The binder, a nanobody, covers a patch of helices and neighboring loops on subunit IIA of a bacterial PTS mannitol transporter. The structures here are computed, and every effect on binding comes from calculation rather than experiment.

Target sequence: MLKNLLNTEVVQVVEQVKDWREAVAISCRPLIENGSIEPRYVDAIYHSHDTIGPYYVVGPGIAMPHARPEEGANKLSLALTLIPSGVNFDADENDPVKLLIVLAATDSTSHIEAISQLAKLFDNEKDIQAILTAKTTQDILSVIARY

Starting nanobody: QVQLQESGGGLVQAGGSLRLSCAASGGRFAPPGRAWFRQAPGKAREFAAGITKHDGSTDYEDSVKGRFTISRDNAKNTMYLQMNSLKPEDTAVYYCAAGLPPPFLDPSDEEQYLYWGKGTQVTVSS

Backbone model:
Amino acid sequence: MLKNLLNTEVVQVVEQVKDWREAVAISCRPLIENGSIEPRYVDAIYHSHDTIGPYYVVGPGIAMPHARPEEGANKLSLALTLIPSGVNFDADENDPVKLLIVLAATDSTSHIEAISQLAKLFDNEKDIQAILTAKTTQDILSVIARY
Amino acid sequence: QVQLQESGGGLVQAGGSLRLSCAASGGRFAPPGRAWFRQAPGKAREFAAGITKHDGSTDYEDSVKGRFTISRDNAKNTMYLQMNSLKPEDTAVYYCAAGLPPPFLDPSDEEQYLYWGKGTQVTVSS
Repeated sequence: MLKNLLNTEVVQVVEQVKDWREAVAISCRPLIENGSIEPRYVDAIYHSHDTIGPYYVVGPGIAMPHARPEEGANKLSLALTLIPSGVNFDADENDPVKLLIVLAATDSTSHIEAISQLAKLFDNEKDIQAILTAKTTQDILSVIARY
Repeated sequence: QVQLQESGGGLVQAGGSLRLSCAASGGRFAPPGRAWFRQAPGKAREFAAGITKHDGSTDYEDSVKGRFTISRDNAKNTMYLQMNSLKPEDTAVYYCAAGLPPPFLDPSDEEQYLYWGKGTQVTVSS
């Protein structure tokens, strides 16, 4: 259930960032602060992006930054960051990205389960538009509460 | 949700070739990993080939390696499976699937693929 993984500590609205690296770093920060991931998890995302491209941009305006469990994921966790100004991730037609959902999972089963729940949200156009146009974290959490 | 549509199946003589296509359309969540699975009559569905969108990395089941080539045209949002030197054992329904790409999932793991096409029949006669 997404509502069990996305709470006030890990949901934020950030008006703008300078680039995709800052977007990823800001999105990961709550998870580092609560011990869900280690700082090297961010480095792993950067390395994979630099090596194989923006593999985690999963649709128009939506990114799901993630790395391997052994690269610093301590528990199943999500963080959600909305950036209304958008930021380019070198993702062609999917740019600009406005919604980042960082995913950390300790095993493949938990990873697949979390992605399946996120897919239900993203496939609900009304709900995803409500998130993409939200002004506050409370607006976002109201949508998440139904998942 | 994203919709996947296979085409290009049919009847072909052993030693022949076919090219399957998988067009993706719609959906906001469109994870970029792509794969072909196949299911022969009376058998479990099995992985045949997979590809990532960005670096073009490919993986093949041993029984098709060297004969099948997976490729992708990002401009058309379409994946292909070029099947050469076809054998009667290649007779199956071929499904395209979409899911999150590596870096850490086994491309042959069927559970990582969230979206599936309805399949296209390939029949290889002797």

Numbering is sequential along each chain, not by an antibody scheme. All replacements are in the binder, and each trial is made on and compared with the running best, initially the starting design.

Trial 1 is Q112A+L114R, and computed binding goes down. Binder residue 112 in CDR3 loses its faint contact with target Ile112, while Arg114 rests on target Ala119 instead of Ser116. The arginine finds no charged partner, which may make it a poor substitute for leucine against this helix.

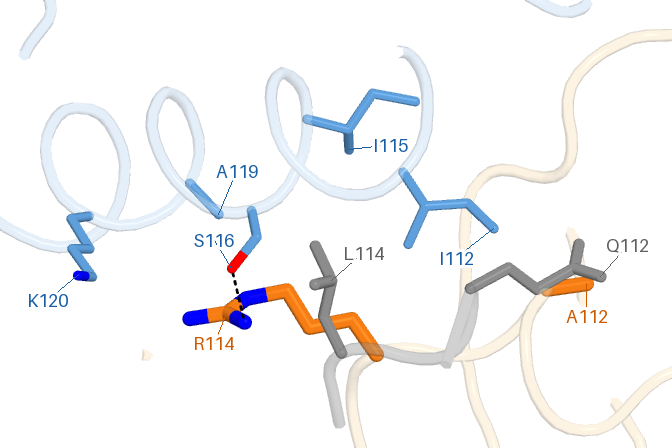
Q112A+L114R near target Ile112, Ser116 and Ala119, with old side chains gray, new ones orange and target residues blue. The close-ups each come from a single predicted structure, whose polar contacts are dashed; some don't hold up in repeat predictions, and the text doesn't count them.

In trial 2, P32Y+P102W underperforms in silico. Tyr32 in CDR1 settles against target Tyr55, and Trp102 in CDR3 spreads across target His66 to Pro69 and His111. However, binder Phe104 loses target His66 and Ala67, so the tryptophan seems to compete for space already in use.

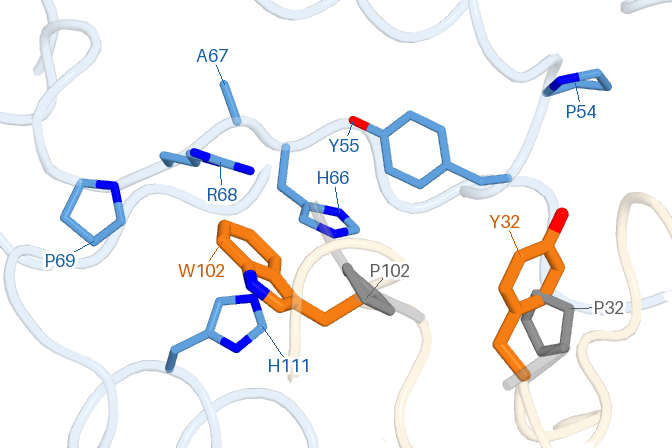
P32Y+P102W beside target Tyr55, His66, Arg68 and His111.

Trial 3, P31L+L114Y, gives a lower predicted affinity. Leu31 only grazes target Val58, as the proline did, and Tyr114 keeps target Ser116 while adding Ala119. These contacts do not explain the drop.

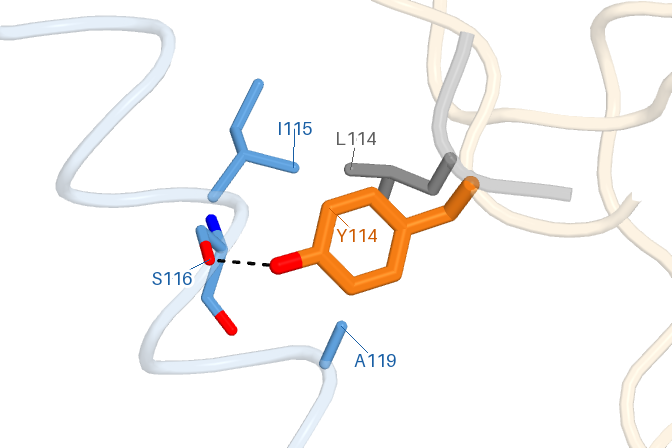
L114Y next to target Ile115, Ser116 and Ala119.

With P31E+F104N in trial 4, computed binding goes down sharply. Binder Phe104 lay against target His66, Ala67, Arg68 and His111, whereas the small, polar asparagine reaches only Arg68. Glu31 finds no stable partner, and the backbone hydrogen bond between binder Ala30 and target Val58 disappears. Both loops lose contacts, so the damage may be shared.

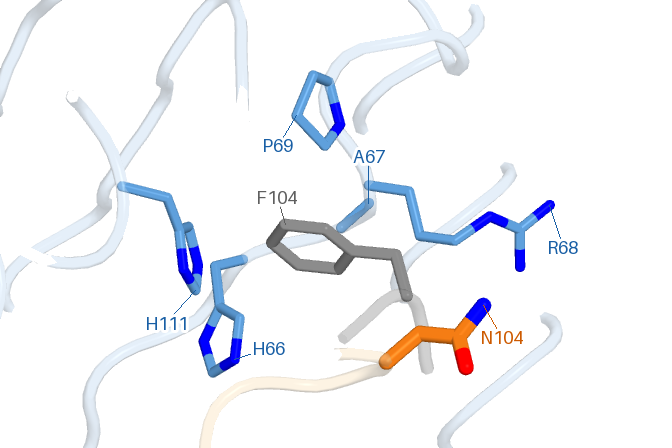
F104N among target His66, Ala67, Arg68 and His111.

Trial 5 combines A30L+P32M+F104L, and predicted affinity is lower. Leu30 loses the backbone bond to target Val58, which Met32 merely brushes. Leu104 touches target Tyr55 and hydrogen-bonds to Arg68 through its backbone, but gives up the ring's broad coverage. Hydrophobicity alone may not be enough at 104.

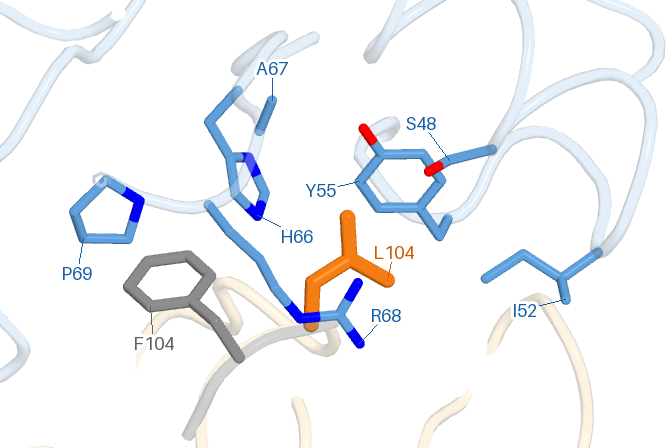
F104L near target Tyr55, His66 and Arg68.

P32G+P103F, trial 6, performs about the same in silico and is not kept. Binder Pro103 packed on target Tyr55 and Arg68. Phenylalanine covers Tyr55, Val58 and His66, and the backbone hydrogen bond moves from Arg68 to His66. Gly32 makes no lasting contact and binder His54 leaves target Pro54, so gains and losses may cancel.

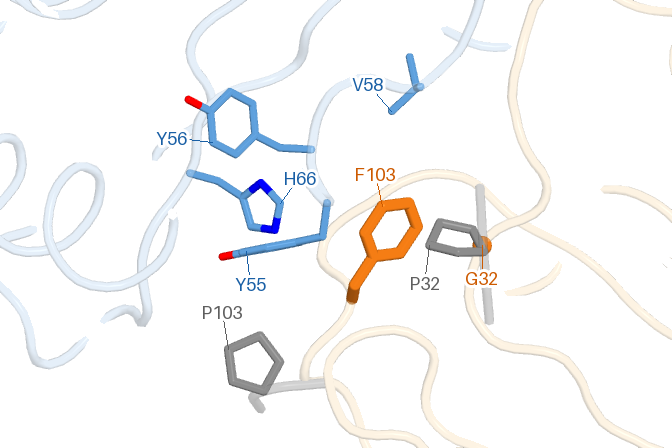
P32G+P103F by target Tyr55, Val58 and His66, with the old binder superimposed on the new pose.

In trial 7, F29L+P103I makes computed binding go up, and this becomes the running best. Leu29 in CDR1 keeps target Val58, Ala119 and Phe122, though not Met64 or Ile115. Ile103 packs against target Ile52, Tyr55 and His66, with a backbone hydrogen bond to His66. Unlike proline, isoleucine has a backbone NH to offer, and its branched side chain plausibly suits these nonpolar and aromatic neighbors. Binder Leu105 also gains target Ile112. Neither replacement can be credited alone.

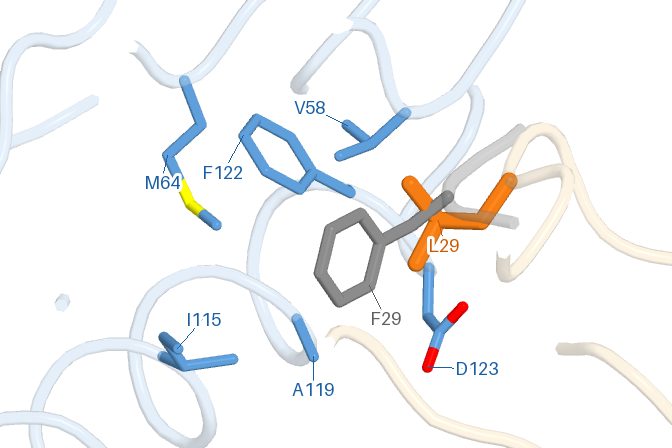
F29L facing target Val58, Met64, Ala119 and Phe122.

Trial 8, R28I+A30R, outperforms the running best in silico and takes its place. Ile28 gives up the arginine's salt bridge to target Glu125 and hydrogen bond to Gln129, but keeps Ile62 and Ile128 and adds Phe122. Arg30 retains the backbone bond to target Val58 and also lies along Gly59 and Pro60. A likely reading is that nonpolar packing here is worth more than polar links that water can also satisfy.

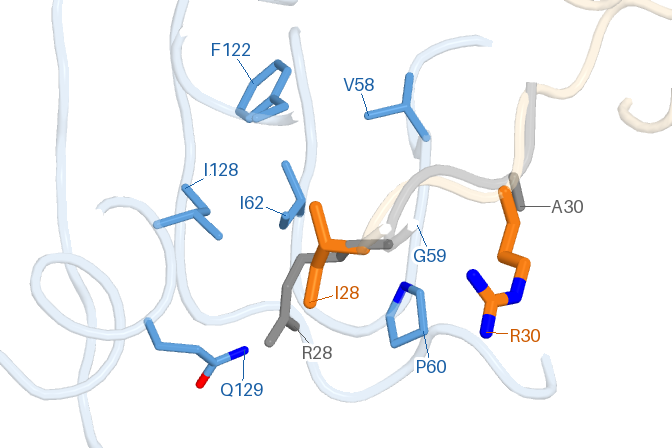
R28I+A30R against target Val58, Pro60, Ile62, Phe122 and Ile128.

Predicted affinity is lower for trial 9, P102L+E111K. Leu102 adds target Ile115 to the proline's contact with His111, but binder Ile103 stops packing on target His66. Lys111 has less contact with target Ile112 than the glutamate had. Removing the proline may loosen the shape of CDR3.

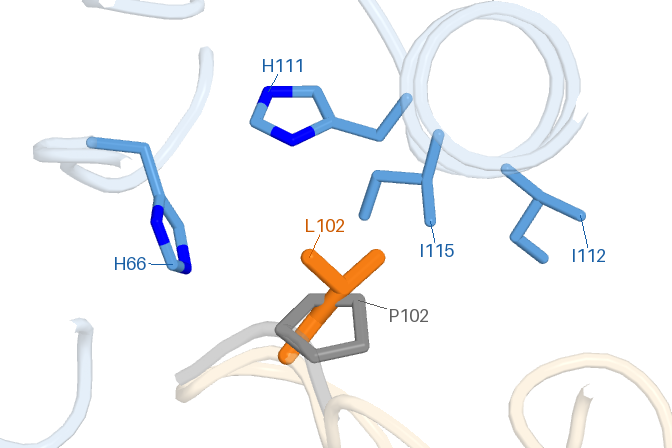
P102L beside target His111, Ile112 and Ile115.

Trial 10 tests L100I+L105M+E111K, and predicted affinity is higher, making it the running best. In CDR3, Ile100 touches target Val58 and Ile115 just as leucine did, Met105 stays on target Ile112, and Lys111 only skims that residue. Binder Pro102 gains target Ile112 too. Subtly better nonpolar fit is possible, but the contacts say little. Since E111K also appears in trial 9, its own effect is unclear.

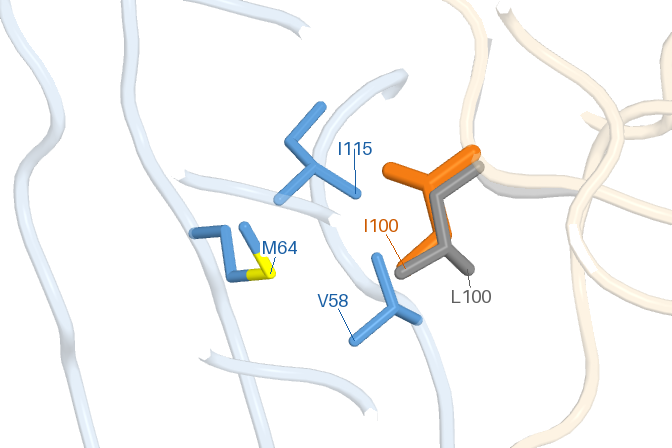
L100I near target Val58, Met64 and Ile115.

L29W+K111F+L114V, trial 11, underperforms badly in silico. Trp29 keeps target Val58 and Phe122, adds Ala119 and hydrogen-bonds to Asp123, while Phe111 remains at the fringe of target Ile112. The shorter Val114 hardly reaches target Ile115 and Ala119, where leucine now packed. That loss, or strain from fitting the large indole, could outweigh the new bond.

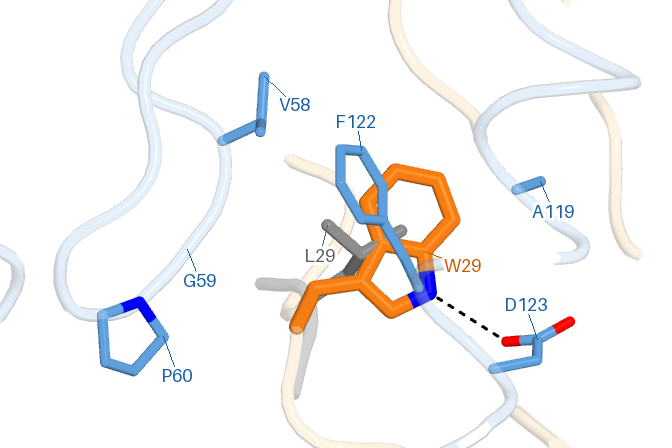
L29W among target Val58, Ala119, Phe122 and Asp123.

Computed binding goes down in trial 12 with I100L+P102G. Leu100 keeps the same partners, target Val58 and Ile115. Gly102 loses the proline's packing on target His111 and Ile112 and makes the loop more flexible, so it is the likelier cause.

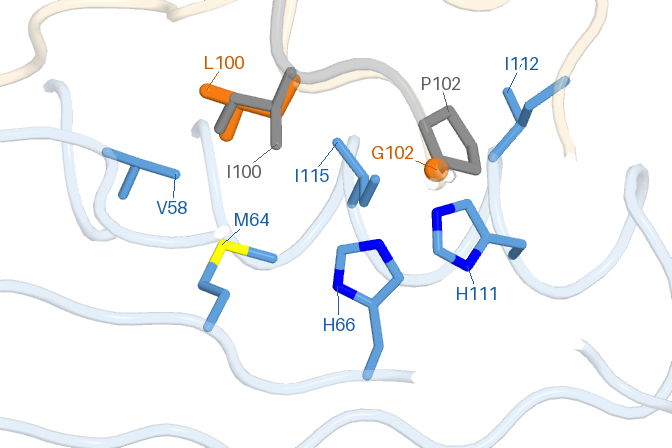
I100L+P102G near target Val58, His111, Ile112 and Ile115.

For trial 13, H54Y+I103L+F104I, predicted affinity is lower. Tyr54 in CDR2 and Leu103 both keep target Tyr55 but lose Ile52. Binder Phe104 spanned target Arg68, Pro69, Ser108 and His111, and isoleucine retains only Arg68. Again, an aliphatic side chain seems unable to cover what the ring does.

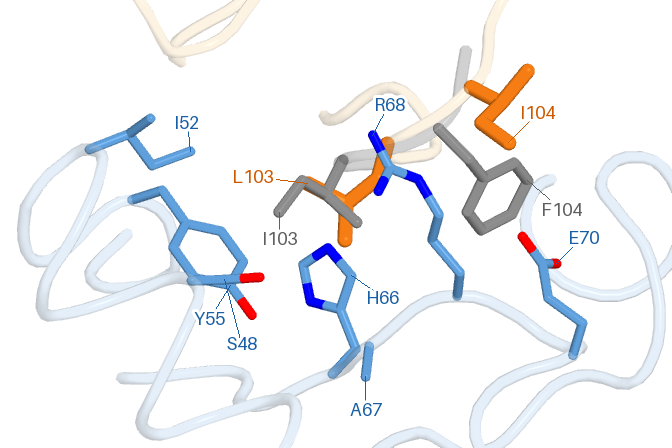
I103L+F104I by target Ile52, Tyr55, His66 and Arg68.

Trial 14, G27P+I100V+K111T, underperforms in silico. Pro27 in CDR1 moves into contact with target Glu125, Val100 keeps target Val58 and Ile115, and Thr111 stays marginal. Binder Leu114 shifts from target Ala119 to Ser116. The smaller valine might fill its site less well, but the contacts show no clear cause.

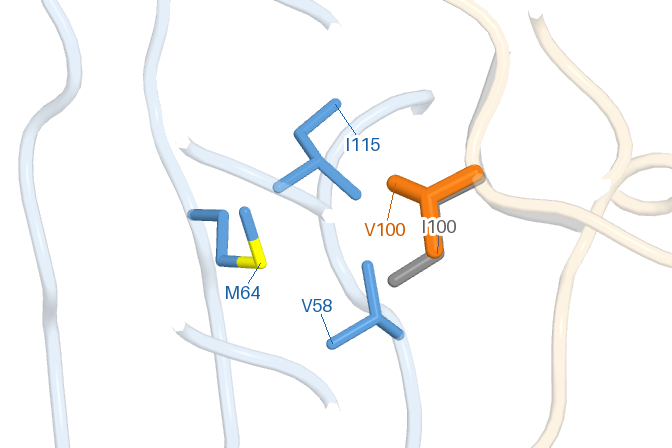
I100V next to target Val58, Met64 and Ile115.

With I103V+F104Y in trial 15, computed binding is essentially unchanged, and the running best stays. Val103 keeps target Tyr55 and His66, including the backbone bond, but loses Ile52, Ala67 and Arg68. Tyr104 preserves the phenylalanine's contacts and adds a hydrogen bond to target His111, perhaps offsetting that loss.

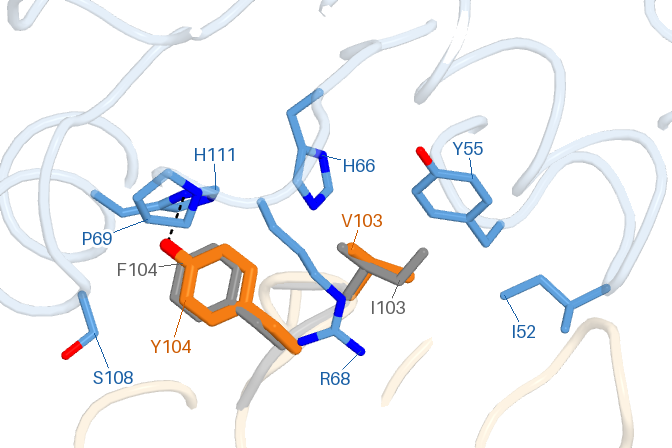
I103V+F104Y beside target Tyr55, His66, Arg68, Ser108 and His111.

Trial 16 is R30N+D55W+Y115S, and predicted affinity is much lower. Asn30 keeps the backbone bond to target Val58 but leaves Gly59 and Pro60. Ser115 in CDR3 loses the tyrosine's packing and hydrogen bond with target Asp123, probably because it is too short. Trp55 in CDR2 gains packing on target Ile52 and Tyr55, apparently without making up for these losses.

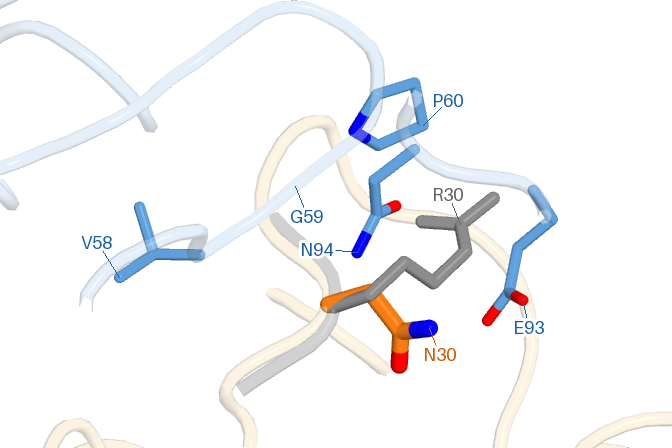
R30N near target Val58, Gly59 and Pro60.

In trial 17, D55I+I100L leaves predicted affinity about level and is not adopted. Binder Ile55 packs on target Ile52 and Tyr55, where aspartate only brushed Ile52. Leu100 keeps its usual partners, and binder Leu114 loses target Ala119. Either both replacements matter little or their effects cancel.

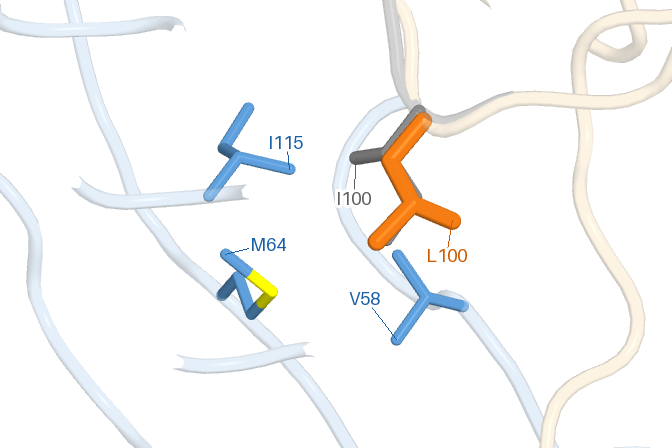
I100L beside target Val58, Met64 and Ile115.

The overall best is the design from trial 10, carrying R28I+F29L+A30R+L100I+P103I+L105M+E111K. Its predicted affinity is far higher than the starting design's, and its interface is modelled with confidence.

Final nanobody: QVQLQESGGGLVQAGGSLRLSCAASGGILRPPGRAWFRQAPGKAREFAAGITKHDGSTDYEDSVKGRFTISRDNAKNTMYLQMNSLKPEDTAVYYCAAGIPPIFMDPSDEKQYLYWGKGTQVTVSS

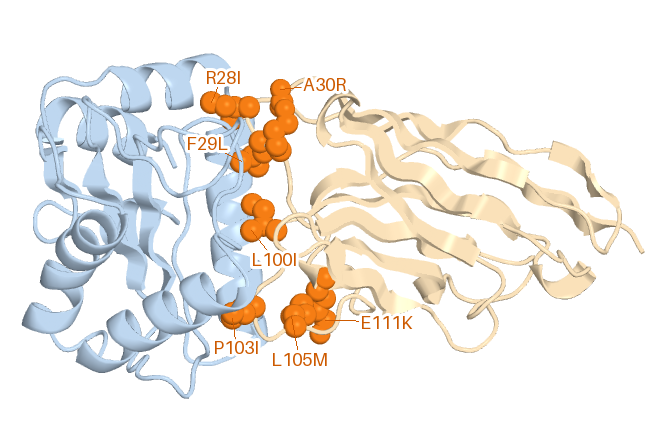
The final complex, with the target pale blue, the binder pale orange and side chains that differ from the start as orange spheres.

Because the replacements come in groups, preferences at single positions are inferences. In CDR1, the predictions favor medium-sized aliphatic side chains: Ile28 against target Ile62, Phe122 and Ile128, and Leu29 against target Val58 and Phe122. Binder position 30 does best keeping its backbone bond to target Val58 while a long side chain, here arginine, covers Gly59 and Pro60.

In CDR3, they favor isoleucine or perhaps leucine at 100 for target Val58 and Ile115, proline at 102, and Met105 on target Ile112. Position 103 suits isoleucine, which reaches target Ile52 and Tyr55 and bonds through its backbone to His66. Position 104 wants phenylalanine or tyrosine across target Arg68, Pro69, Ser108 and His111. The best design also retains Leu114 on target Ile115 and Ala119, Tyr115 bonded to target Asp123, and the salt bridge from CDR2 Lys53 to target Glu93.

The predictions argue against removing the ring at binder position 104, replacing Pro102 or Leu114, and shortening Arg30 or Tyr115. Tryptophan at binder positions 29, 55 or 102 also deserves caution: it adds contacts each time, yet every design containing one of these has lower predicted affinity.